A tryptophan on a β-strand, lying beside a helix with both charged and hydrophobic side chains, marked the site on our target, a thioesterase. The binder was a nanobody.

The target sequence was: MNFYEKKYTVTSTEIDEYKHVNNVVYVKWMQEVSSEHWALLISNIPTPDYVWFVIRHEIDYKKQGALGDEVIIKTWVGETAGIKSIRHFEVRRGEDILVKSQTIFCLLDAKTQKPKRVTKEITNLLLGKK

The starting nanobody was: QVQLVESGGGLVQAGGSLRLSCAASGFTFSIFYAAWYRQAPGKQRELVAAITSDNDTKYADFVKGRFTISRGNAKNTVYLQMNSLSVEDTAVYYCATFGSTGRIAGQYYWGQGTQVTVSS

Structure prediction before any mutation:
Amino acid sequence: MNFYEKKYTVTSTEIDEYKHVNNVVYVKWMQEVSSEHWALLISNIPTPDYVWFVIRHEIDYKKQGALGDEVIIKTWVGETAGIKSIRHFEVRRGEDILVKSQTIFCLLDAKTQKPKRVTKEITNLLLGKK
Amino acid sequence: QVQLVESGGGLVQAGGSLRLSCAASGFTFSIFYAAWYRQAPGKQRELVAAITSDNDTKYADFVKGRFTISRGNAKNTVYLQMNSLSVEDTAVYYCATFGSTGRIAGQYYWGQGTQVTVSS
Repeated sequence: MNFYEKKYTVTSTEIDEYKHVNNVVYVKWMQEVSSEHWALLISNIPTPDYVWFVIRHEIDYKKQGALGDEVIIKTWVGETAGIKSIRHFEVRRGEDILVKSQTIFCLLDAKTQKPKRVTKEITNLLLGKK
Repeated sequence: QVQLVESGGGLVQAGGSLRLSCAASGFTFSIFYAAWYRQAPGKQRELVAAITSDNDTKYADFVKGRFTISRGNAKNTVYLQMNSLSVEDTAVYYCATFGSTGRIAGQYYWGQGTQVTVSS
């Protein structure tokens, strides 16, 4: 299973008035981790003529995050078909799962911004296969 | 209005050092992925070094410990310290970042490049 993960330490800028990690911060982290993973996957090939466009975030908040927590955000690509790809995320604090989520992306032509079919080549890139 | 501006290039003797700087502006959020690429005449652009949001670094094999990528305190500046330069390092060096503006999940942004010329 090809996955990507990053470690974050929760700071005061991520805490809401109830002293928990702001729910919107998890969306920010998912954006950062997914963008970074894709950037690394395409770092040694010509810049693609397509982009990924967010259609939907589905987020399950399981447990609260707190100031000073050391969390790991793990991401991997799931089902990819047609014009869409699903990316999964999991935020852990040690053995505790804080958040589980998925994001549905649509593939667009970079110039026209019209939907573009996900090819076998693109699927292989997403999965880290060469 | 995303802009990346490289500086610090120039002419240097083999064995010498240069420090490249890249200043990024026009982003609505901090730069979380940045890289240096280079392109020599007649060759394809190639990755030199990259730095991630948590400061993990990646280097091309040809770097062989001679270069160091780092990030400035504000995270909108990226540096490439280049030591023990050889003629083979002669190229235009480009700063790149990968960022999101809205619902687009990311794309590369490129600077105009700075020339590094290593003379024997």

All structures and binding effects here were predicted by a model, and none was measured. Numbering runs sequentially along each chain and follows no antibody scheme.

At the start, the nanobody's CDR3 paired with the strand carrying target Trp52, CDR1 lay against the helix, and CDR2 met target Lys6 and Glu36. Each variant changed the best nanobody so far, called the parent, and was compared with it.

The first variant, Thr52→Glu + Arg103→Asn, was predicted to impair binding severely. Binder Thr52 had hydrogen-bonded to target Lys6 and rested against Glu36, while binder Arg103 had bonded to the backbone of target Val54. The variant could not be placed reliably, so repulsion from target Glu36 was only a plausible cause.

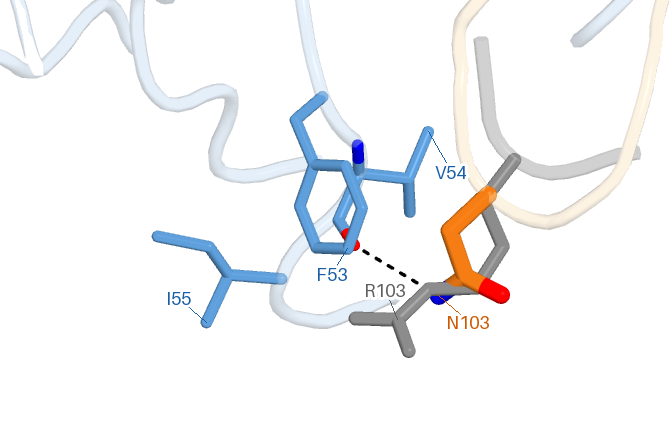
Arg103→Asn is shown with the old side chain in gray, the new one in orange, and target Phe53, Val54 and Ile55 in blue. In every panel, a dashed line is a polar contact in that particular model; the text follows the consensus of the predictions, so the two can differ.

Thr52→Asn + Tyr108→Phe was strongly disfavored by the calculation. It replaced the same threonine and removed the tyrosine hydroxyl that had bonded to the backbone of target Ala39. Again, no trustworthy complex emerged to show which change mattered.

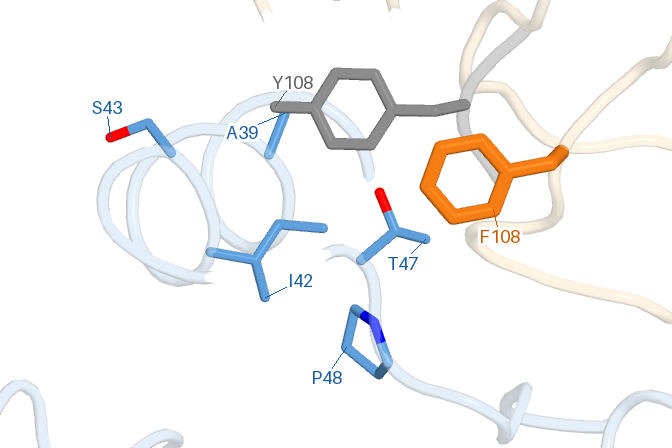
Tyr108→Phe is shown near target Ala39, Ile42 and Thr47.

With Tyr33→Pro + Gly106→Ser, predicted affinity decreased. In CDR1, the tyrosine had covered target Glu36, Ala39 and Leu40, whereas proline reached only Glu36. The new CDR3 serine bonded to the backbone of target Trp52, but the nanobody shifted and lost hydrogen bonds to target Glu36 and Ser43. Those losses probably outweighed the gain.

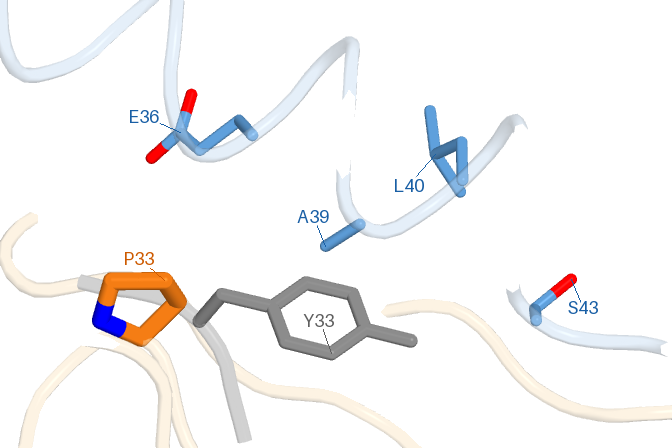
Tyr33→Pro is shown against target Glu36, Ala39 and Leu40.

Lys58→Asp + Gln107→Tyr underperformed badly in silico. The CDR2 lysine had only grazed target Ser43 and Asn44, and the CDR3 glutamine had brushed target Val51. Such light contacts did not explain why the variant had no dependable binding position.

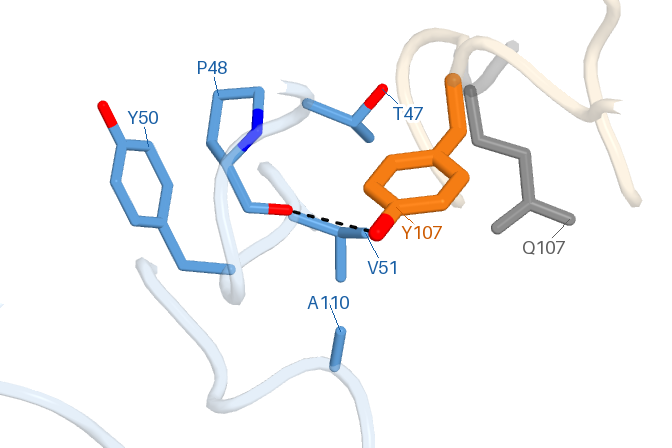
Gln107→Tyr is shown near target Pro48, Tyr50 and Val51.

Tyr108→Phe alone left predicted affinity about unchanged. The ring lost its hydrogen bond to target Ala39 but stayed against Ile42 and reached Thr47, while binder Ser100 gained contacts with target Gln31 and Ser35. The hydroxyl thus seemed dispensable, pointing to Thr52→Asn as the likely problem in the earlier pair. The starting design remained the parent.

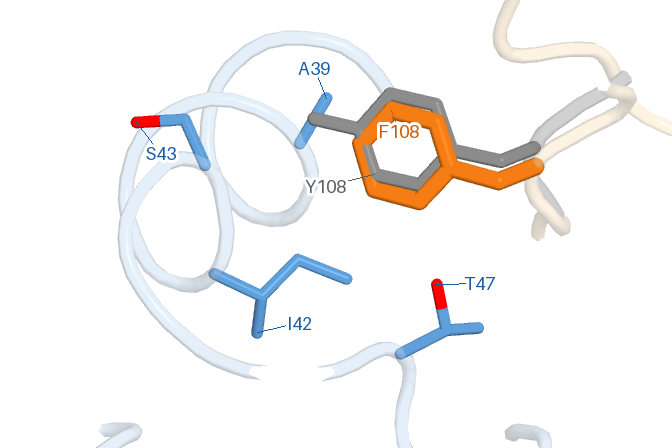
Tyr108→Phe is shown with target Ala39, Ile42, Ser43 and Thr47.

Arg103→Ile was predicted to impair binding. Isoleucine kept the contact with target Phe53 and the backbone pairing with Val54, but could not supply arginine's additional side-chain hydrogen bond to that backbone. This suggested that the position benefited from a polar group able to reach the strand.

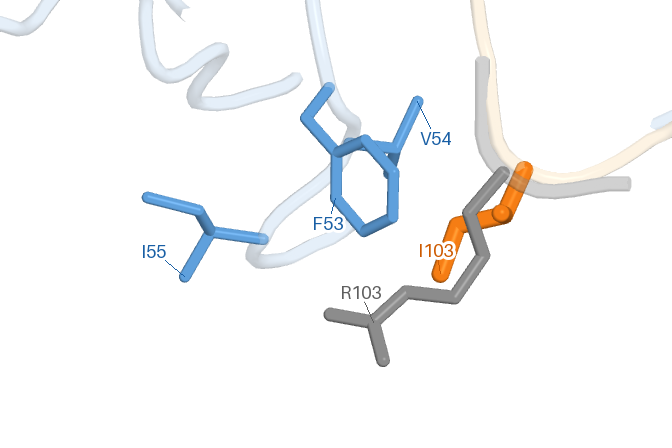
Arg103→Ile is shown beside target Phe53, Val54 and Ile55.

Phe98→Met was favored by the calculation and was carried into a new parent. This CDR3 residue touched target Ser35, Trp38 and Ala39 both before and after. Elsewhere, binder Leu47 and Ser53 gained packing against target Ser43 and Lys6, respectively, and binder Ala105 lost target Phe105. A flexible chain may have fitted the helix more easily than a rigid ring, though the contacts did not settle this.

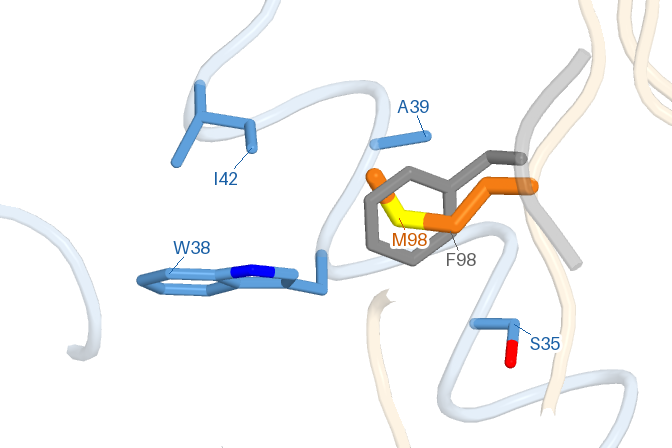
Phe98→Met is shown against target Ser35, Trp38 and Ala39.

Ala105→Met + Tyr108→Phe performed much like the parent in silico and was not kept. Methionine preserved the backbone bond to target Trp52 and added packing against Ser34, Ser35, Trp38, Trp52 and Phe105. The binder's ring at 108 stayed on target Ile42 and traded Thr47 for Pro48. More contact did not by itself bring a better prediction.

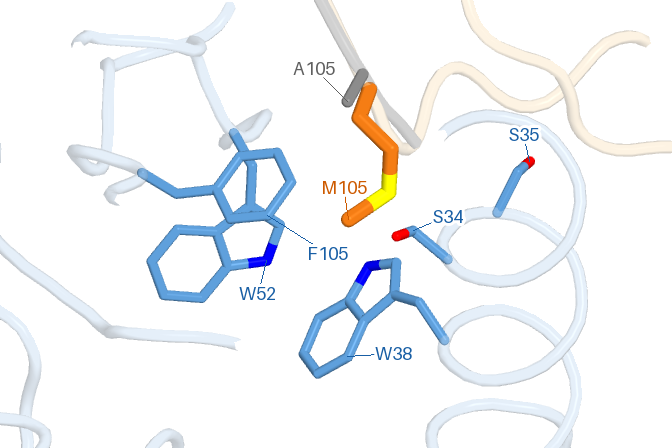
Ala105→Met is shown among target Ser34, Ser35, Trp38, Trp52 and Phe105.

For Lys58→Leu + Arg103→Gln, predicted affinity held roughly steady, and the parent stayed. Leucine gave up the hydrogen bond that lysine by then made to target Ser43. Glutamine kept the contact with target Phe53 and both bonds to Val54, consistent with a need for a long hydrogen-bond donor more than for a positive charge.

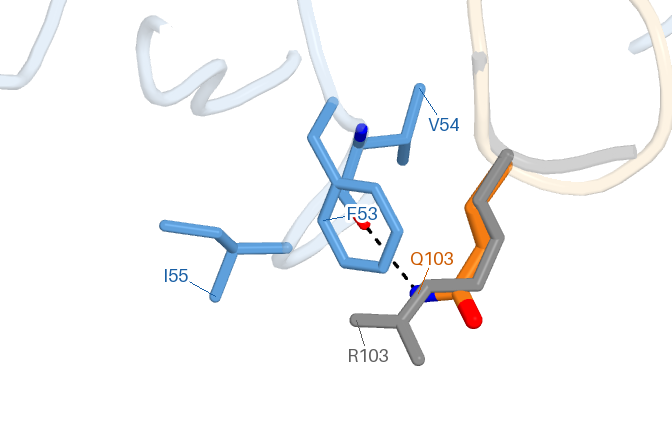
Arg103→Gln is shown alongside target Phe53, Val54 and Ile55.

The calculation heavily disfavored Ser53→Asp + Ile104→Leu. The CDR2 serine had hydrogen-bonded to target Lys6 and Glu36. Aspartate formed a salt bridge with that lysine, but lost the bonds to the glutamate and set a like charge beside it. In CDR3, leucine kept target Phe53 but lost Val51. Either the repulsion or the poorer packing could have contributed.

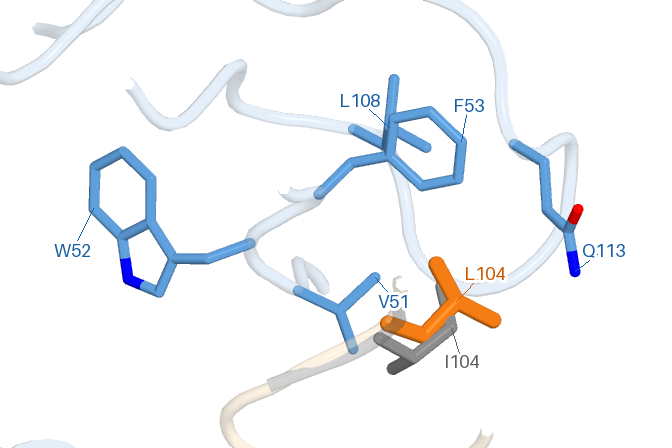
Ile104→Leu is shown near target Val51, Trp52 and Phe53.

Ser30→Tyr + Met98→Leu sharply decreased predicted affinity. The CDR1 serine had rested on target Tyr8, whereas the bulkier tyrosine only skimmed target Lys28 and Glu32. Leucine held target Ser35 and Ala39 but missed Trp38, and binder Tyr33 and Ser53 also lost some packing. Neither change could be blamed separately.

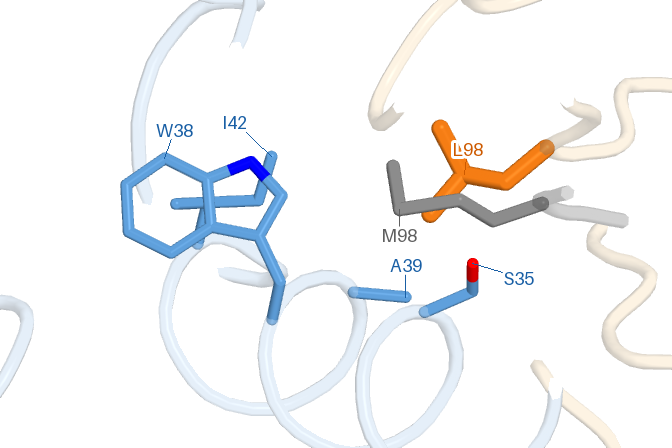
Met98→Leu is shown with target Ser35, Trp38 and Ala39.

Ser100→Phe + Ala105→Met outperformed the parent in silico and replaced it. Serine had hardly reached the target, while phenylalanine lay against target Gln31, Val54 and Phe105. Methionine again settled among target Ser34, Ser35, Trp38, Trp52 and Phe105. Together, these CDR3 residues plausibly buried more hydrophobic surface between helix and strand. The earlier neutral pair containing this methionine hinted that the ring mattered, but Ser100→Phe was never tested alone.

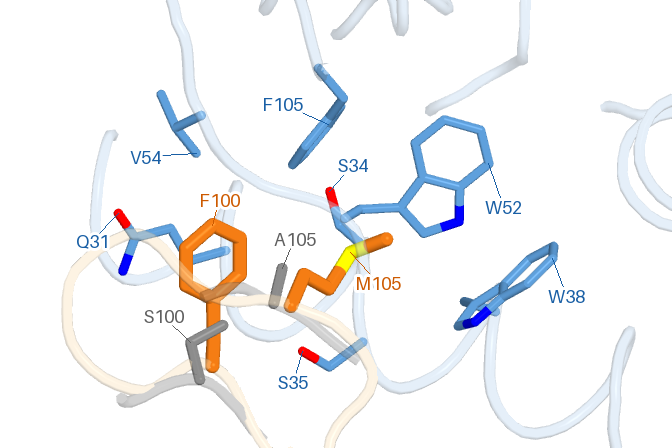
Ser100→Phe + Ala105→Met is shown among target Gln31, Trp38, Trp52, Val54 and Phe105.

Thr52→Asp + Ile104→Val was predicted to impair binding greatly. Threonine had nestled against target Glu36 and Leu40, but aspartate made no lasting contact, and binder Ile31, Tyr33 and Tyr37 each lost an interaction. Valine still touched target Val51 and Phe53, so suspicion fell on the acid introduced near target Glu36.

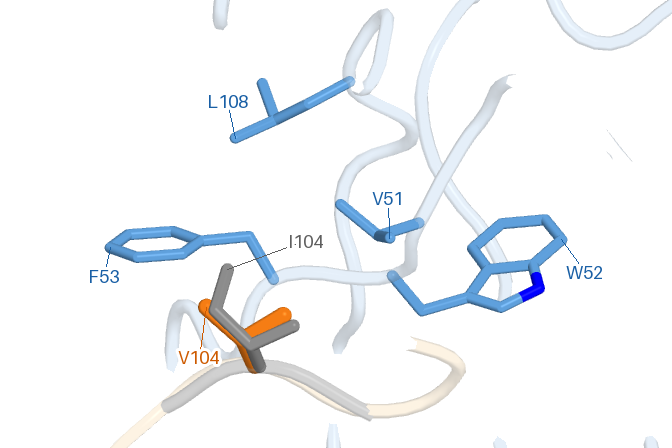
Ile104→Val is shown beside target Val51, Trp52 and Phe53.

After Thr52→Asn + Met98→His, predicted affinity decreased steeply. Asparagine found no stable partner, histidine kept target Ala39 but lost Trp38, and binder Tyr33 came away from target Glu36 and Leu40. Since asparagine is neutral, charge alone could not explain the pattern at binder position 52. Threonine's compact, branched shape may have mattered, although it was never changed in isolation.

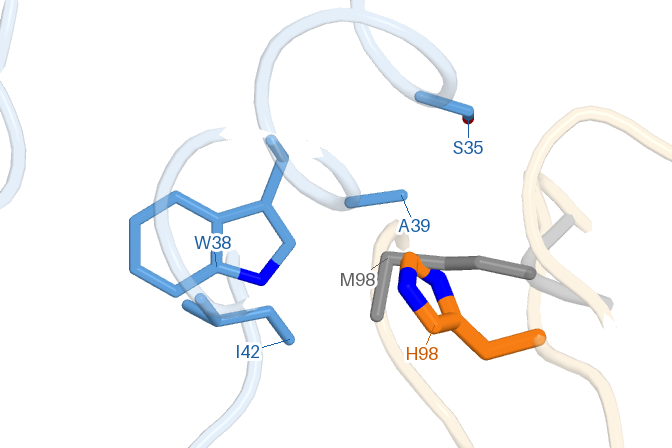
Met98→His is shown near target Ser35, Trp38 and Ala39.

Ser30→Lys + Phe100→Tyr was neither favored nor disfavored by the calculation, and was set aside. In this parent, serine had hydrogen-bonded to target Lys28, while the new lysine made no consistent contact. Tyrosine retained the ring's partners and added target Ser35, suggesting room for either aromatic residue.

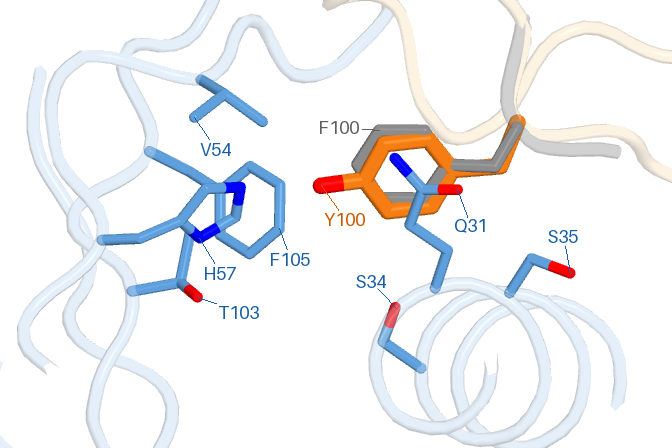
Phe100→Tyr is shown among target Gln31, Ser35, Val54 and Phe105.

Met98→Val + Met105→Ile roughly matched the parent in silico and did not displace it. Valine touched target Ser35 and Ala39. Isoleucine kept the backbone bond to target Trp52 and reached Gln31 and Val54, while binder Phe100 lost its contact with the latter. Neither new side chain touched target Trp38, so losing that tryptophan seemed an insufficient explanation for the earlier results with leucine and histidine at binder position 98.

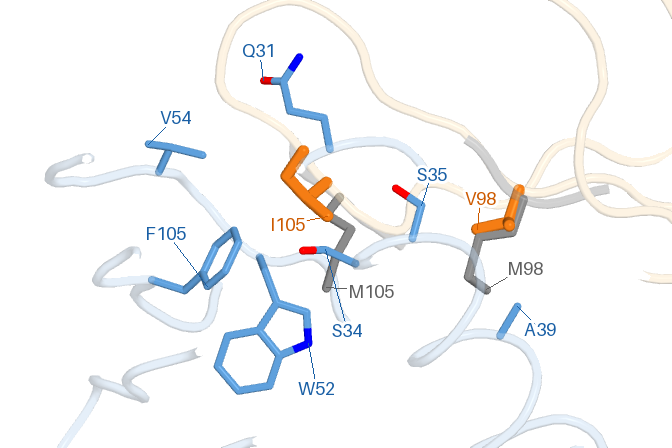
Met98→Val + Met105→Ile is shown with target Ser35, Ala39, Trp52, Val54 and Phe105.

The best design overall carried Phe98→Met + Ser100→Phe + Ala105→Met. It was predicted to bind far better than the starting nanobody, and its interface was modelled with confidence.

Its sequence was: QVQLVESGGGLVQAGGSLRLSCAASGFTFSIFYAAWYRQAPGKQRELVAAITSDNDTKYADFVKGRFTISRGNAKNTVYLQMNSLSVEDTAVYYCATMGFTGRIMGQYYWGQGTQVTVSS

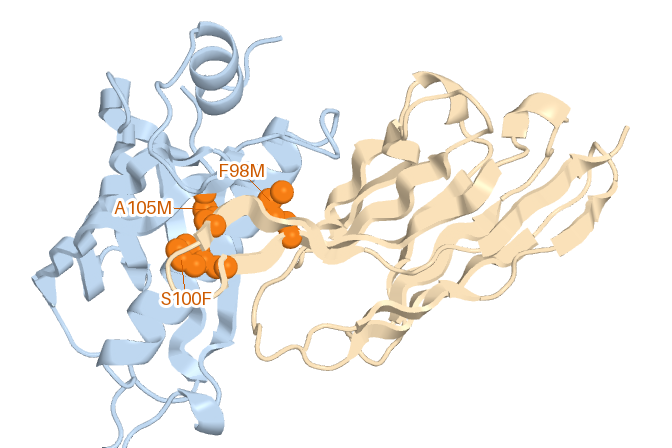
The whole final complex is shown with the target in pale blue, the binder in pale orange, and the side chains that differ from the start as orange spheres.

So what did this target want from a binder? The predictions favored a CDR3 that paired its backbone with target Trp52 and Val54 and filled the space between strand and helix with hydrophobic side chains. On the binder, that meant methionine at 98 and 105, with valine and isoleucine tolerated as a pair, and phenylalanine or tyrosine at 100. It also meant a long hydrogen-bond donor such as arginine or glutamine at 103. The best design retained Ile104, and either tyrosine or phenylalanine served at 108.

Along the helix, the predictions favored keeping the binder's broad Tyr33 ring and its small hydroxyl-bearing Thr52 and Ser53 around target Glu36, with binder Asp54 forming a salt bridge to target Lys6. They disfavored isoleucine at binder position 103. On the less direct evidence of paired changes, they also argued against proline at 33, any tested replacement of Thr52, and new acidic side chains facing target Glu36.